The surface that this binder covers on the nucleotide exchange factor GrpE, from Thermithiobacillus, is mostly helical and largely oily, with charged and polar residues among the greasy ones. The binder is a minibinder of 64 residues. All structures here, and all changes in binding, are computer predictions; nothing has been measured.

Target sequence: MTDAKHAPGQEESQTPADAQSPEPQAAETAGAAGAAEGASTDWAAKAQENWELYLRARAELDNFQKRSQRQLEDAHKYAVERFARELLPVKDSLEMALAVEAGGAEGVAQLRQGVEMTLNMLNQVFDKFGIQVLDPLEQRFDPNHHQAIAAVESEGEPNRVLQVHQKGYLLSDRLLRPALVSVSKAAGASA
Starting design: SRSRRDDRRIIRAIFFFLFRYVLHLYRRAKKLAEDGDDDESVRFALRFLRQTLRRLRRIYRRFF

Structure prediction before any mutation:
Amino acid sequence: MTDAKHAPGQEESQTPADAQSPEPQAAETAGAAGAAEGASTDWAAKAQENWELYLRARAELDNFQKRSQRQLEDAHKYAVERFARELLPVKDSLEMALAVEAGGAEGVAQLRQGVEMTLNMLNQVFDKFGIQVLDPLEQRFDPNHHQAIAAVESEGEPNRVLQVHQKGYLLSDRLLRPALVSVSKAAGASA
Amino acid sequence: SRSRRDDRRIIRAIFFFLFRYVLHLYRRAKKLAEDGDDDESVRFALRFLRQTLRRLRRIYRRFF
């Protein structure tokens, strides 16, 4: 609430130039704190205190600006994230629509081609926003990015993804949703 | 600043282009189903295109 009285008159950028002040505080001729017992007031000590307050205020402003910039960047990232999460079911539905068999009547073939072109466009949008697909077939199970919904006995290496039931997605390094997978387990592991 | 306003314009343009294109595909699938060209395959695709449009309409109301 208390304003440091910056200016009867105009705001002045007196930092860091302590130029000769035309202020009536006798600064123009004395320069020293000897005028009118200003020595007991210690004019230099007051100037130092004001300078330190100025430096502290600058540091606080700089910290606020850095924090504000980071908050703006985070808010933008989260808005893109919310939009991206809503596009995931759209992509899923288009992929299911692509199950239309190739061949058949020319109208059906053109419909399938249109769905494929639409998916390609959506994939380009995902690339533009930094959305990475997680389609980890035959990869090692990663609990940070995958969710196992079944474990299937297999003669092969355990903890491998045998089937991807639903693709997962990352936005940069943030998980939008995990891939839903079936994983291998050693034969007789539960025995 | 510069990327935030531009991103919204780009997102809007992409969304409405996608929406118009899916709507076009839906109308074609519906016509094929009415003409009886490939009832099972077309009905399967029509189901998911209709679902896709429903989701796109929801996105529109929420973000635009």
């Amino acid at each position: 609430m208390t304003d440091a009285k910056h200016a009867p008159g105009q705001e002045e950028s007196q930092t860091p130039a302590d130029a000769q002040s035309p202020e009536p505080q006798a600064a123009e001729t004395a320069g020293a704190a000897g005028a009118a017992e200003g020595a007991s007031t210690d004019w230099a000590a007051k100037a130092q205190e004001n300078w330190e307050l100025y430096l502290r205020a600058r540091a606080e402003l700089d910290n606020f600006q850095k924090r504000s910039q980071r908050q703006l960047e985070d808010a933008h990232k989260y808005a893109v994230e919310r939009f991206a999460r809503e596009l995931l079911p759209v992509k899923d539905s288009l992929e299911m629509a692509l199950a239309v068999e190739a061949g058949g009547a020319e109208g059906v073939a053109q419909l399938r081609q249109g769905v494929e072109m639409t998916l390609n466009m959506l994939n380009q949008v995902f690339d533009k926003f930094g959305i990475q697909v997680l389609d980890p077939l035959e990869q090692r199970f990663d609990p940070n990015h995958h969710q196992a919904i079944a474990a299937v006995e297999s003669e092969g290496e355990p903890n491998r993804v045998l089937q991807v039931h639903q693709k997962g997605y990352l936005l940069s390094d943030r998980l939008l949703r995990p891939a839903l997978v079936s994983v291998s387990k050693a034969a007789g592991a539960s025995a | 600043s510069r990327s935030r306003r531009d991103d919204r314009r780009i997102i809007r343009a992409i969304f409405f282009f996608l929406f118009r294109y899916v709507l076009h595909l839906y109308r074609r699938a519906k016509k094929l189903a009415e003409d009886g060209d490939d009832d099972e395959s077309v009905r399967f695709a029509l189901r998911f295109l209709r679902q896709t449009l429903r989701r796109l309409r929801r996105i529109y109301r929420r973000f635009f």

Two binder helices make the contact. In the starting model, helix 1 runs from the target's H76, F83 and F129, past M121 and T118, to L111 and G107. Helix 2 covers M96, A97, L94, V90, P89 and E86, returning to F83. Most contacts are oily, but the binder's R62 forms a salt bridge with E86, its R28 hydrogen-bonds to Q110, and its Q51 hydrogen-bonds to S93.

Each trial mutates the best design so far. A variant predicted to bind better replaces it; otherwise its mutations are dropped.

Trial 1: S41P, at the start of helix 2, is combined with F64L, at the binder's last residue. How does computed binding respond?

Prediction: It goes down. In the best design so far, S41 makes only light contact with the target's V100 and E101, while F64 rests against F83. The variant's modelled pose is too uncertain to show new contacts. Leucine lacks phenylalanine's aromatic ring, which may cost contact with F83, but the two mutations cannot be separated.

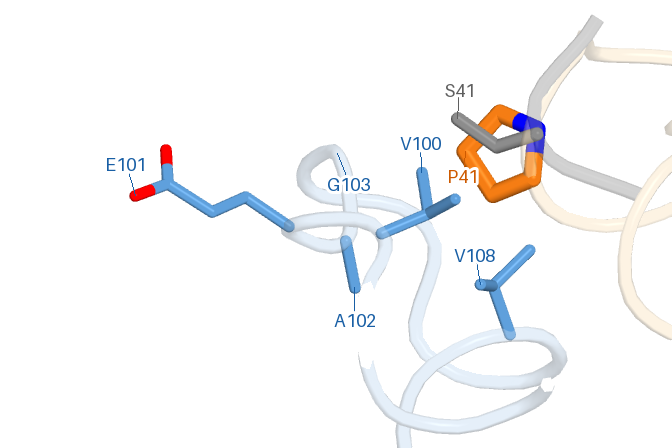
Close-up of S41P near the target's V100, E101, A102, G103 and V108, with the old side chain gray, the new one orange and the target's residues blue. Dashes in these pictures mark polar contacts in a single prediction; a bond that most other predictions lack is treated as absent in the text.

Trial 2: D38L, in the loop between the helices, is paired with L49V in helix 2. Is the variant a stronger or a weaker binder?

Prediction: It is expected to be a weaker binder. D38 has no lasting contact with the target, and L49 only grazes L94 and L111. No reliable new contacts can be read from the model. Valine is smaller than leucine, so it may reach these oily residues less well; the effect of D38L remains unknown.

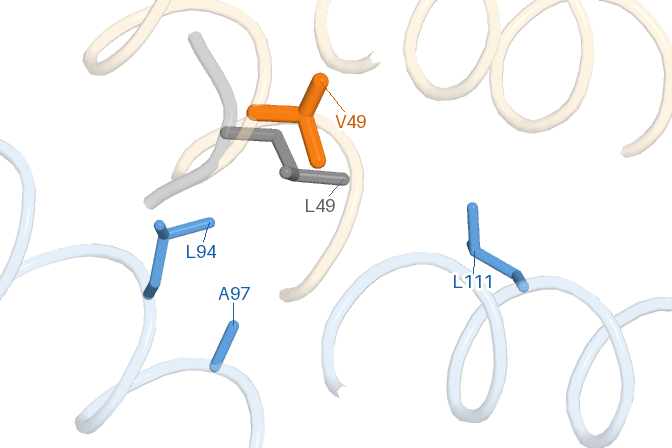
Close-up of L49V near the target's L94, A97 and L111.

Trial 3: Y21G and L32R both fall in helix 1, one mid-helix and one near its end. What follows?

Prediction: Computed binding goes down. Y21 lies against the target's T118 and L32 against G107, and the model of the variant is not firm enough to say what replaces them. Glycine has no side chain with which to cover T118, a likely loss, though L32R may contribute as well.

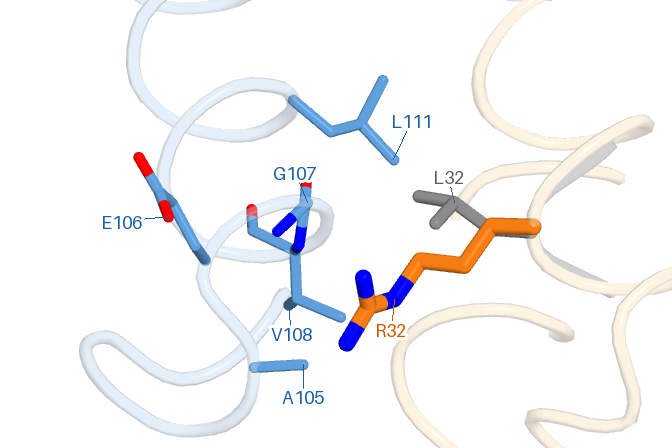
Close-up of L32R, with the variant laid onto the earlier design's pose, near the target's A105, E106, G107, V108 and L111.

Trial 4: I10V trims a side chain in helix 1, while I59H changes one near the end of helix 2. Which way does the prediction move?

Prediction: Toward weaker binding. I10 touches the target's K128, and I59 sits on F83 and E86. The variant's contacts cannot be read with confidence. Histidine is more polar than isoleucine and may suit the ring of F83 less well, but I10V changed at the same time.

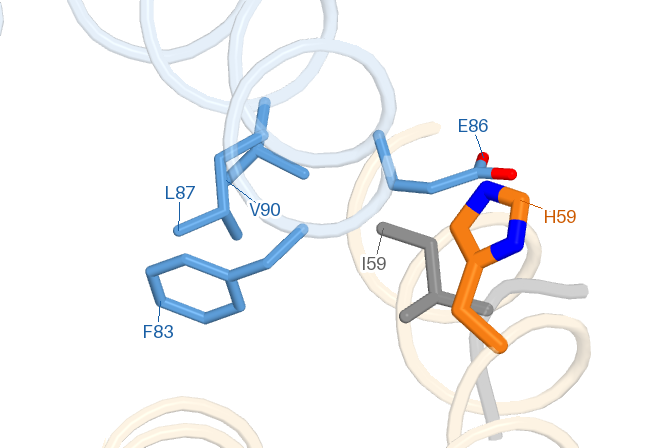
Close-up of I59H near the target's F83, E86, L87 and V90.

Trial 5: L18N, in the middle of helix 1, is combined with R55Y in helix 2. Does computed binding rise or fall?

Prediction: It falls. L18 covers the target's M121 and R55 lies along P89; the new model leaves both replacements unresolved. Asparagine is polar, so it is probably a poorer partner for oily M121. How much R55Y adds is unclear.

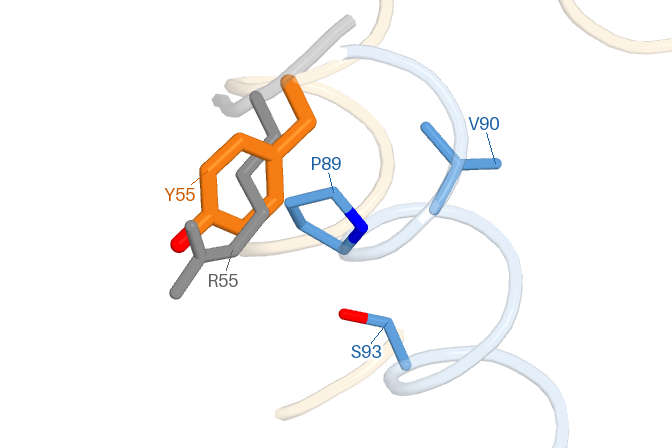
Close-up of R55Y near the target's P89, V90 and S93.

Trial 6: F63L, close to the end of helix 2, is made alone. What does it do?

Prediction: The variant is expected to be a weaker binder, and here one mutation accounts for the result. F63 spans the target's R82, F83 and E86. The replacement's contacts are not dependable in the model, but leucine has no aromatic ring and may cover this group less fully.

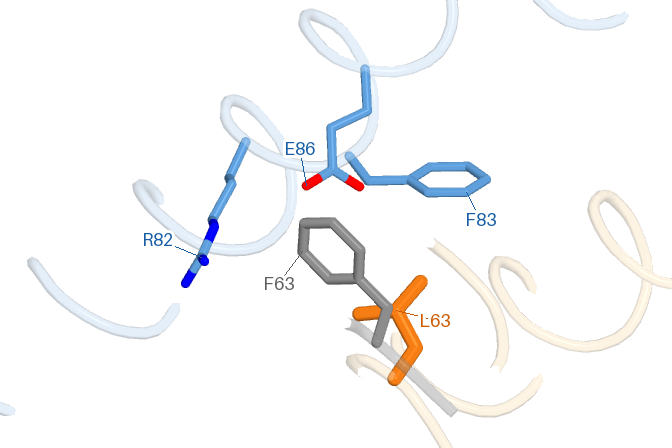
Close-up of F63L near the target's R82, F83 and E86.

Trial 7: Q51F, in helix 2, swaps a polar side chain for an aromatic one. How does the variant compare?

Prediction: Computed binding stays about level, so the best design so far is kept. Q51 hydrogen-bonds to the target's S93; F51 touches S93 without that bond. Elsewhere, the binder's R55 gains a salt bridge with E86, while T52 loses its contact with L94. These gains and losses may roughly cancel.

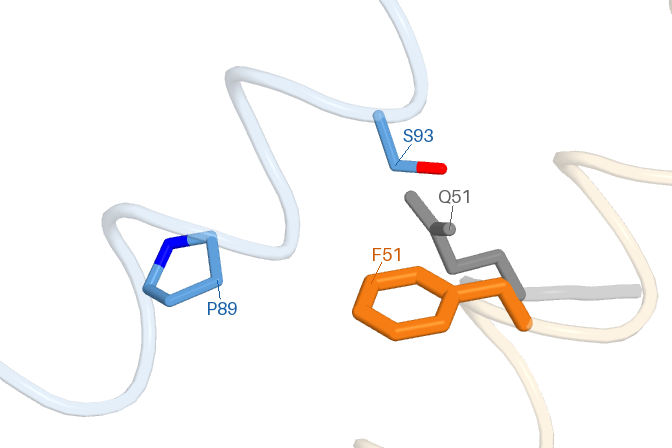
Close-up of Q51F near the target's P89 and S93.

Trial 8: D38Y in the loop is joined by I59R in helix 2. Stronger or weaker?

Prediction: Weaker, by computation. D38 has no steady target contact, whereas I59 rests on F83 and E86. The variant's placement is too doubtful for new contacts to be listed. Arginine could pair with E86, yet its charge may sit poorly against F83. D38Y could also play a part.

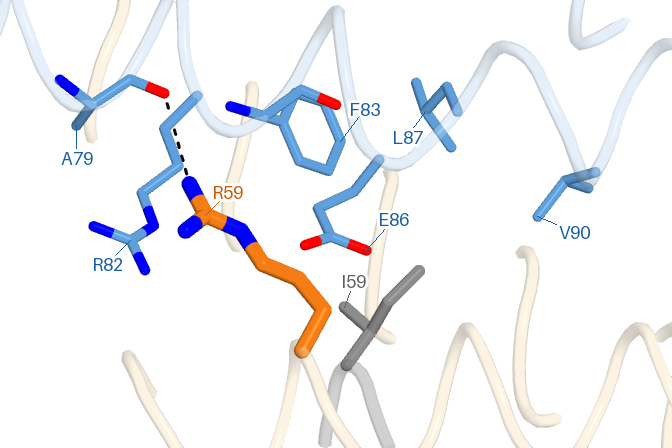
Close-up of I59R near the target's A79, R82, F83, E86, L87 and V90.

Trial 9: R28E reverses a charge in helix 1, and R55P puts a proline within helix 2. What is the result?

Prediction: Computed binding goes down. R28 hydrogen-bonds to the target's Q110, and R55 lies against P89. Neither new side chain has a trustworthy position in the model. Proline tends to disturb the middle of a helix, which may matter here, but R28E is not tested separately.

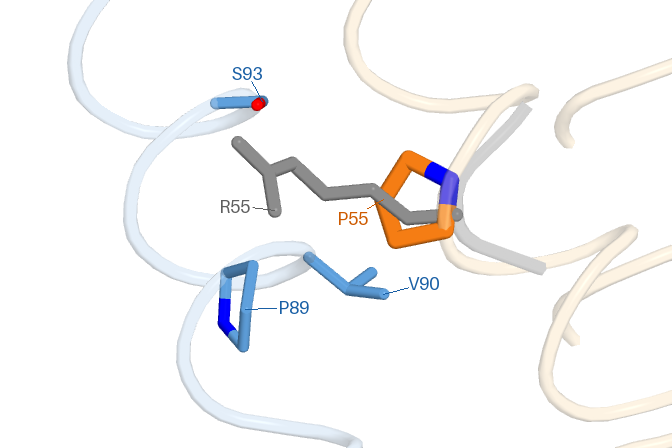
Close-up of R55P near the target's P89, V90 and S93.

Trial 10: A29L enlarges a small side chain in helix 1, with nothing else changed. Does the added oily bulk help?

Prediction: No; the variant is expected to be a weaker binder. A29 already touches the target's L111. The altered complex is not modelled clearly enough to show how L29 sits, but leucine's extra size may simply not fit where alanine does.

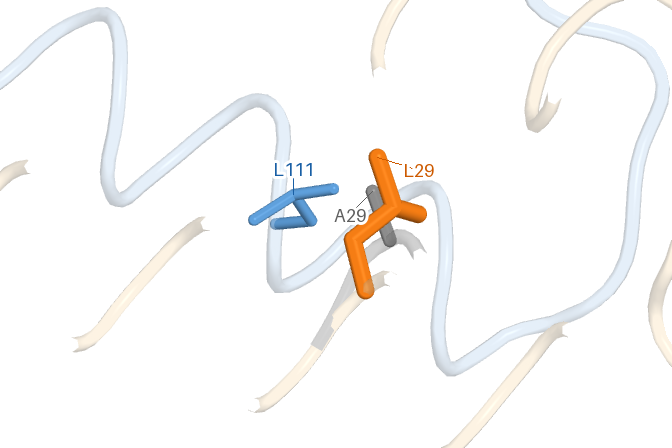
Close-up of A29L near the target's L111.

Trial 11: Q51S and I59Y are both in helix 2. Where does computed binding go?

Prediction: Down. Q51 gives a hydrogen bond to the target's S93, and I59 covers F83 and E86. The model does not settle what the new residues touch. Serine is shorter than glutamine and may not reach S93, though I59Y could be equally responsible.

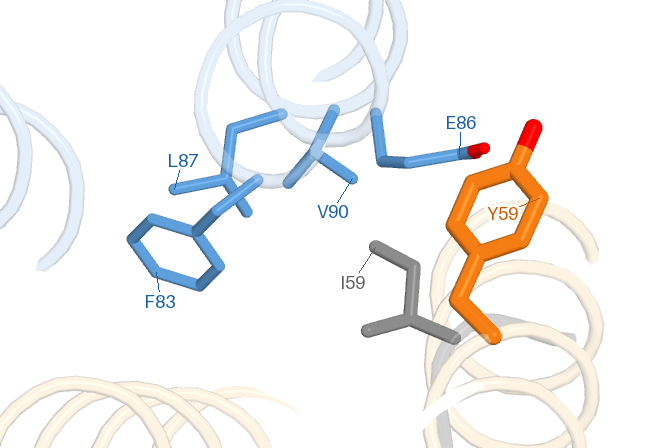
Close-up of I59Y near the target's F83, E86, L87 and V90.

Trial 12: D38R reverses a charge in the loop, and A45P places a proline in the early part of helix 2. What happens?

Prediction: Computed binding goes up by a large margin, and both mutations are carried forward. A45 only brushes the target's V100 and L111, while P45 settles on A97 and L111. R38, like D38, has no steady target contact. Proline's larger oily surface may help, but the gain belongs to the pair.

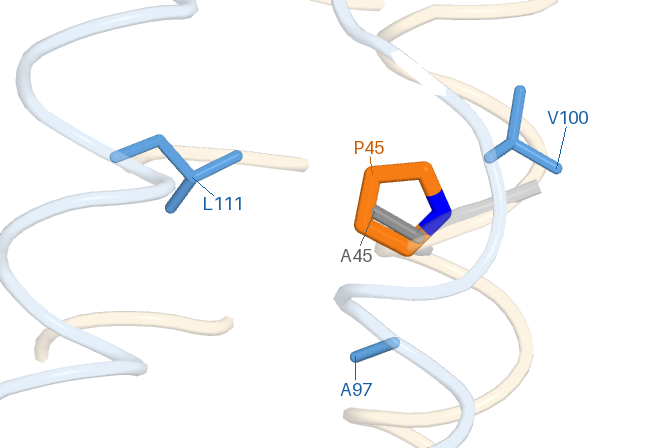
Close-up of A45P near the target's A97, V100 and L111.

Trial 13: L32I, near the end of helix 1, exchanges one oily side chain for another of equal size. Is that a neutral swap?

Prediction: Far from it: the variant is expected to be a much weaker binder. L32 touches the target's G107 and L111; I32 keeps only G107. The binder's F44 also loses M96 and A99, and R55 gives up V90 while its side chain gains a hydrogen bond to the backbone of P89. Isoleucine's different branching may be what costs the L111 contact.

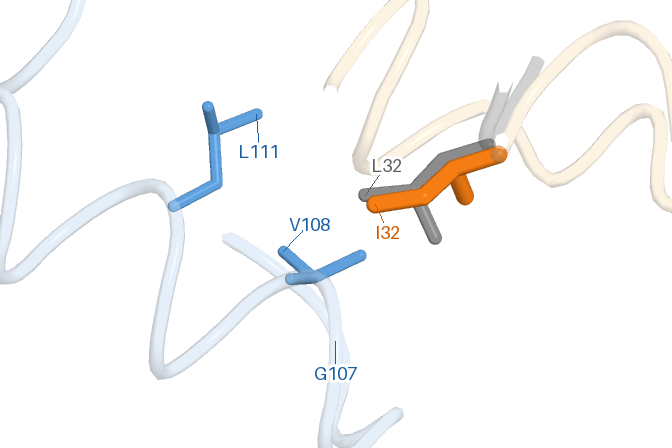
Close-up of L32I near the target's G107, V108 and L111.

Trial 14: F48E and F63L replace two aromatic side chains in helix 2. How does the variant fare?

Prediction: It comes out as the weaker binder. E48 still touches the target's M96 and A97, and L63 still touches R82, F83 and E86. Elsewhere, the binder's R4 loses a salt bridge with E73 and P45 loses A97, though I14 gains F83. A charged glutamate may be a poor match for oily M96, but F63L could explain part of the drop.

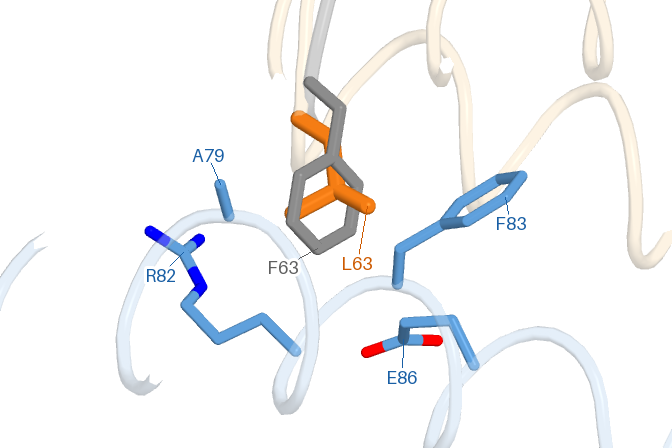
Close-up of F63L near the target's A79, R82, F83 and E86.

Trial 15: I10L, in helix 1, goes together with T52N in helix 2. Which direction now?

Prediction: Computed binding goes down. L10 stays on the target's F129, as I10 did. T52 touches L94, whereas N52 moves to V90, with a side-chain hydrogen bond to its backbone. The binder's F44 loses M96, R55 its hydrogen bond to S93, and L56 its hold on V90; D7 gains V80. Polar asparagine may suit this oily patch less well, though I10L is not excluded.

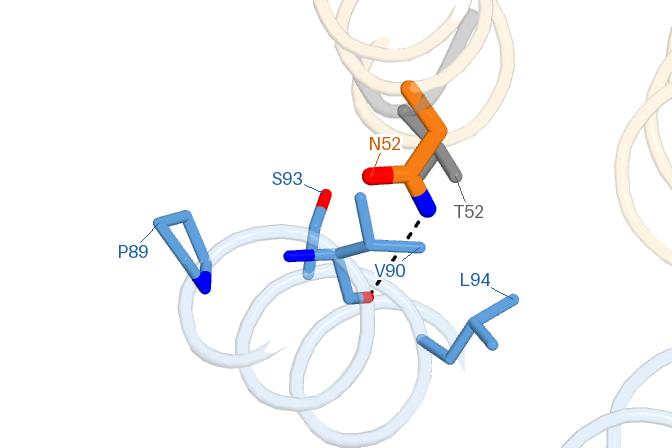
Close-up of T52N near the target's P89, V90, S93 and L94.

Trial 16: I11E, alone in helix 1, exchanges an oily side chain for a negatively charged one. What is its effect?

Prediction: The variant is expected to be a stronger binder, so I11E is carried forward. E11 still touches the target's F83, as I11 did. The binder's R4 loses its salt bridge with E73 and its contact with H76. Nothing in these contacts explains the gain.

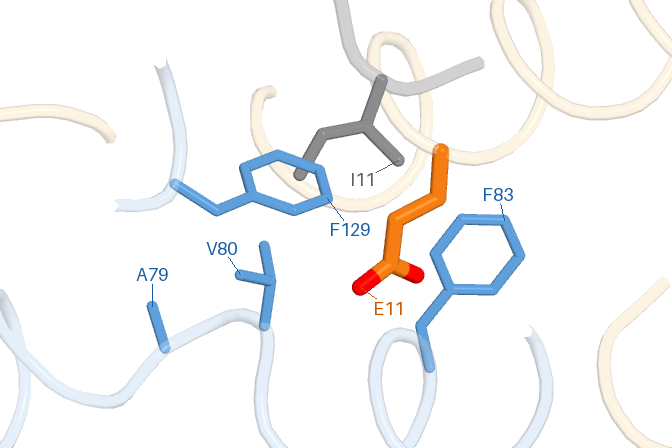
Close-up of I11E near the target's A79, V80, F83 and F129.

Trial 17: P45I and T52A both alter helix 2. Does the pair strengthen or weaken the binder?

Prediction: Computed binding goes up, and both mutations are kept. P45 lightly touches the target's A97 and L111; I45 sits on V100. T52 rests on L94, while A52 only skims V90, S93 and L94. The binder's I10 gains F129, V22 gains L94 and F48 gains S93, against losses of L25 to L111, F44 to M96 and Q51's hydrogen bond to S93. Isoleucine may suit oily V100, but the mutations share the credit.

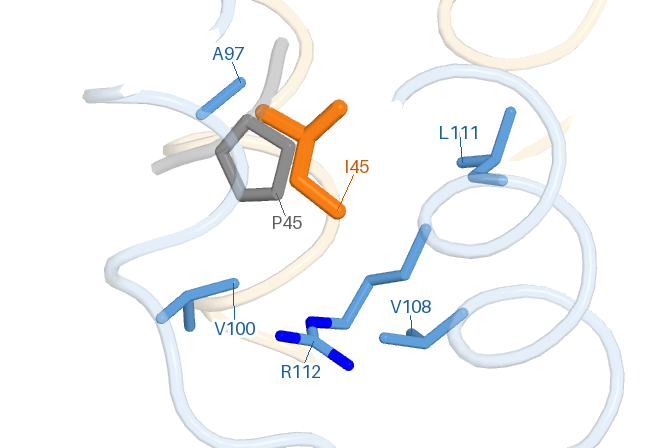
Close-up of P45I near the target's A97, V100, V108, L111 and R112.

The last variant is the overall best, with computed binding far above the start. It carries D38R, A45I, I11E and T52A.

Final design: SRSRRDDRRIERAIFFFLFRYVLHLYRRAKKLAEDGDRDESVRFILRFLRQALRRLRRIYRRFF

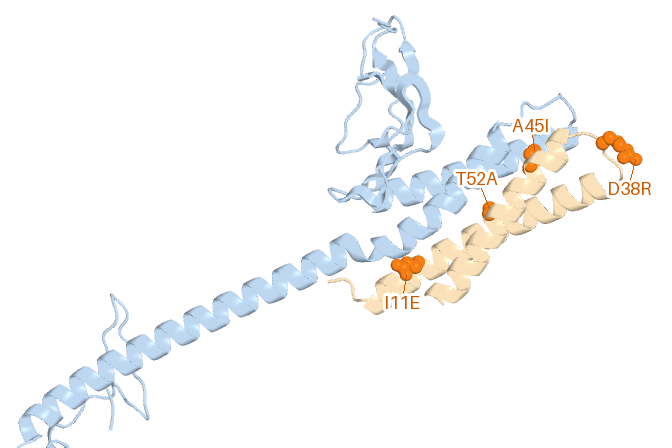
The whole final complex, with the target pale blue, the binder pale orange and the side chains that differ from the start shown as orange spheres.

What does this target want from a binder? The predictions favor oily side chains along both helices. In helix 1, I14 and F15 meet the target's F83, F17 and Y21 meet M121, and L32 meets G107 and L111. In helix 2, I45 meets V100, F48 meets M96 and A97, L56 meets V90, and I59 and F63 gather around F83 and E86. Charge has its places too: R62 pairs with E86, and R28 hydrogen-bonds to Q110.

The firmest lessons come from single mutations. The predictions favor phenylalanine over leucine at 63, alanine over leucine at 29, leucine over isoleucine at 32, and glutamate over isoleucine at 11, although the contacts do not explain that last preference. At 51, glutamine and phenylalanine come out about equal.

Other lessons are tentative because mutations came together. Histidine, arginine and tyrosine at 59 each appear only in weaker variants, as do tyrosine and proline at 55. Position 45 seems to welcome more oily bulk than alanine, and 52 accepts alanine in a stronger pair, while asparagine falls in a weaker one. The predictions advise against trimming or recharging side chains that cover oily target residues, with I11E a reminder that exceptions occur, and against assuming that similar oily residues are interchangeable.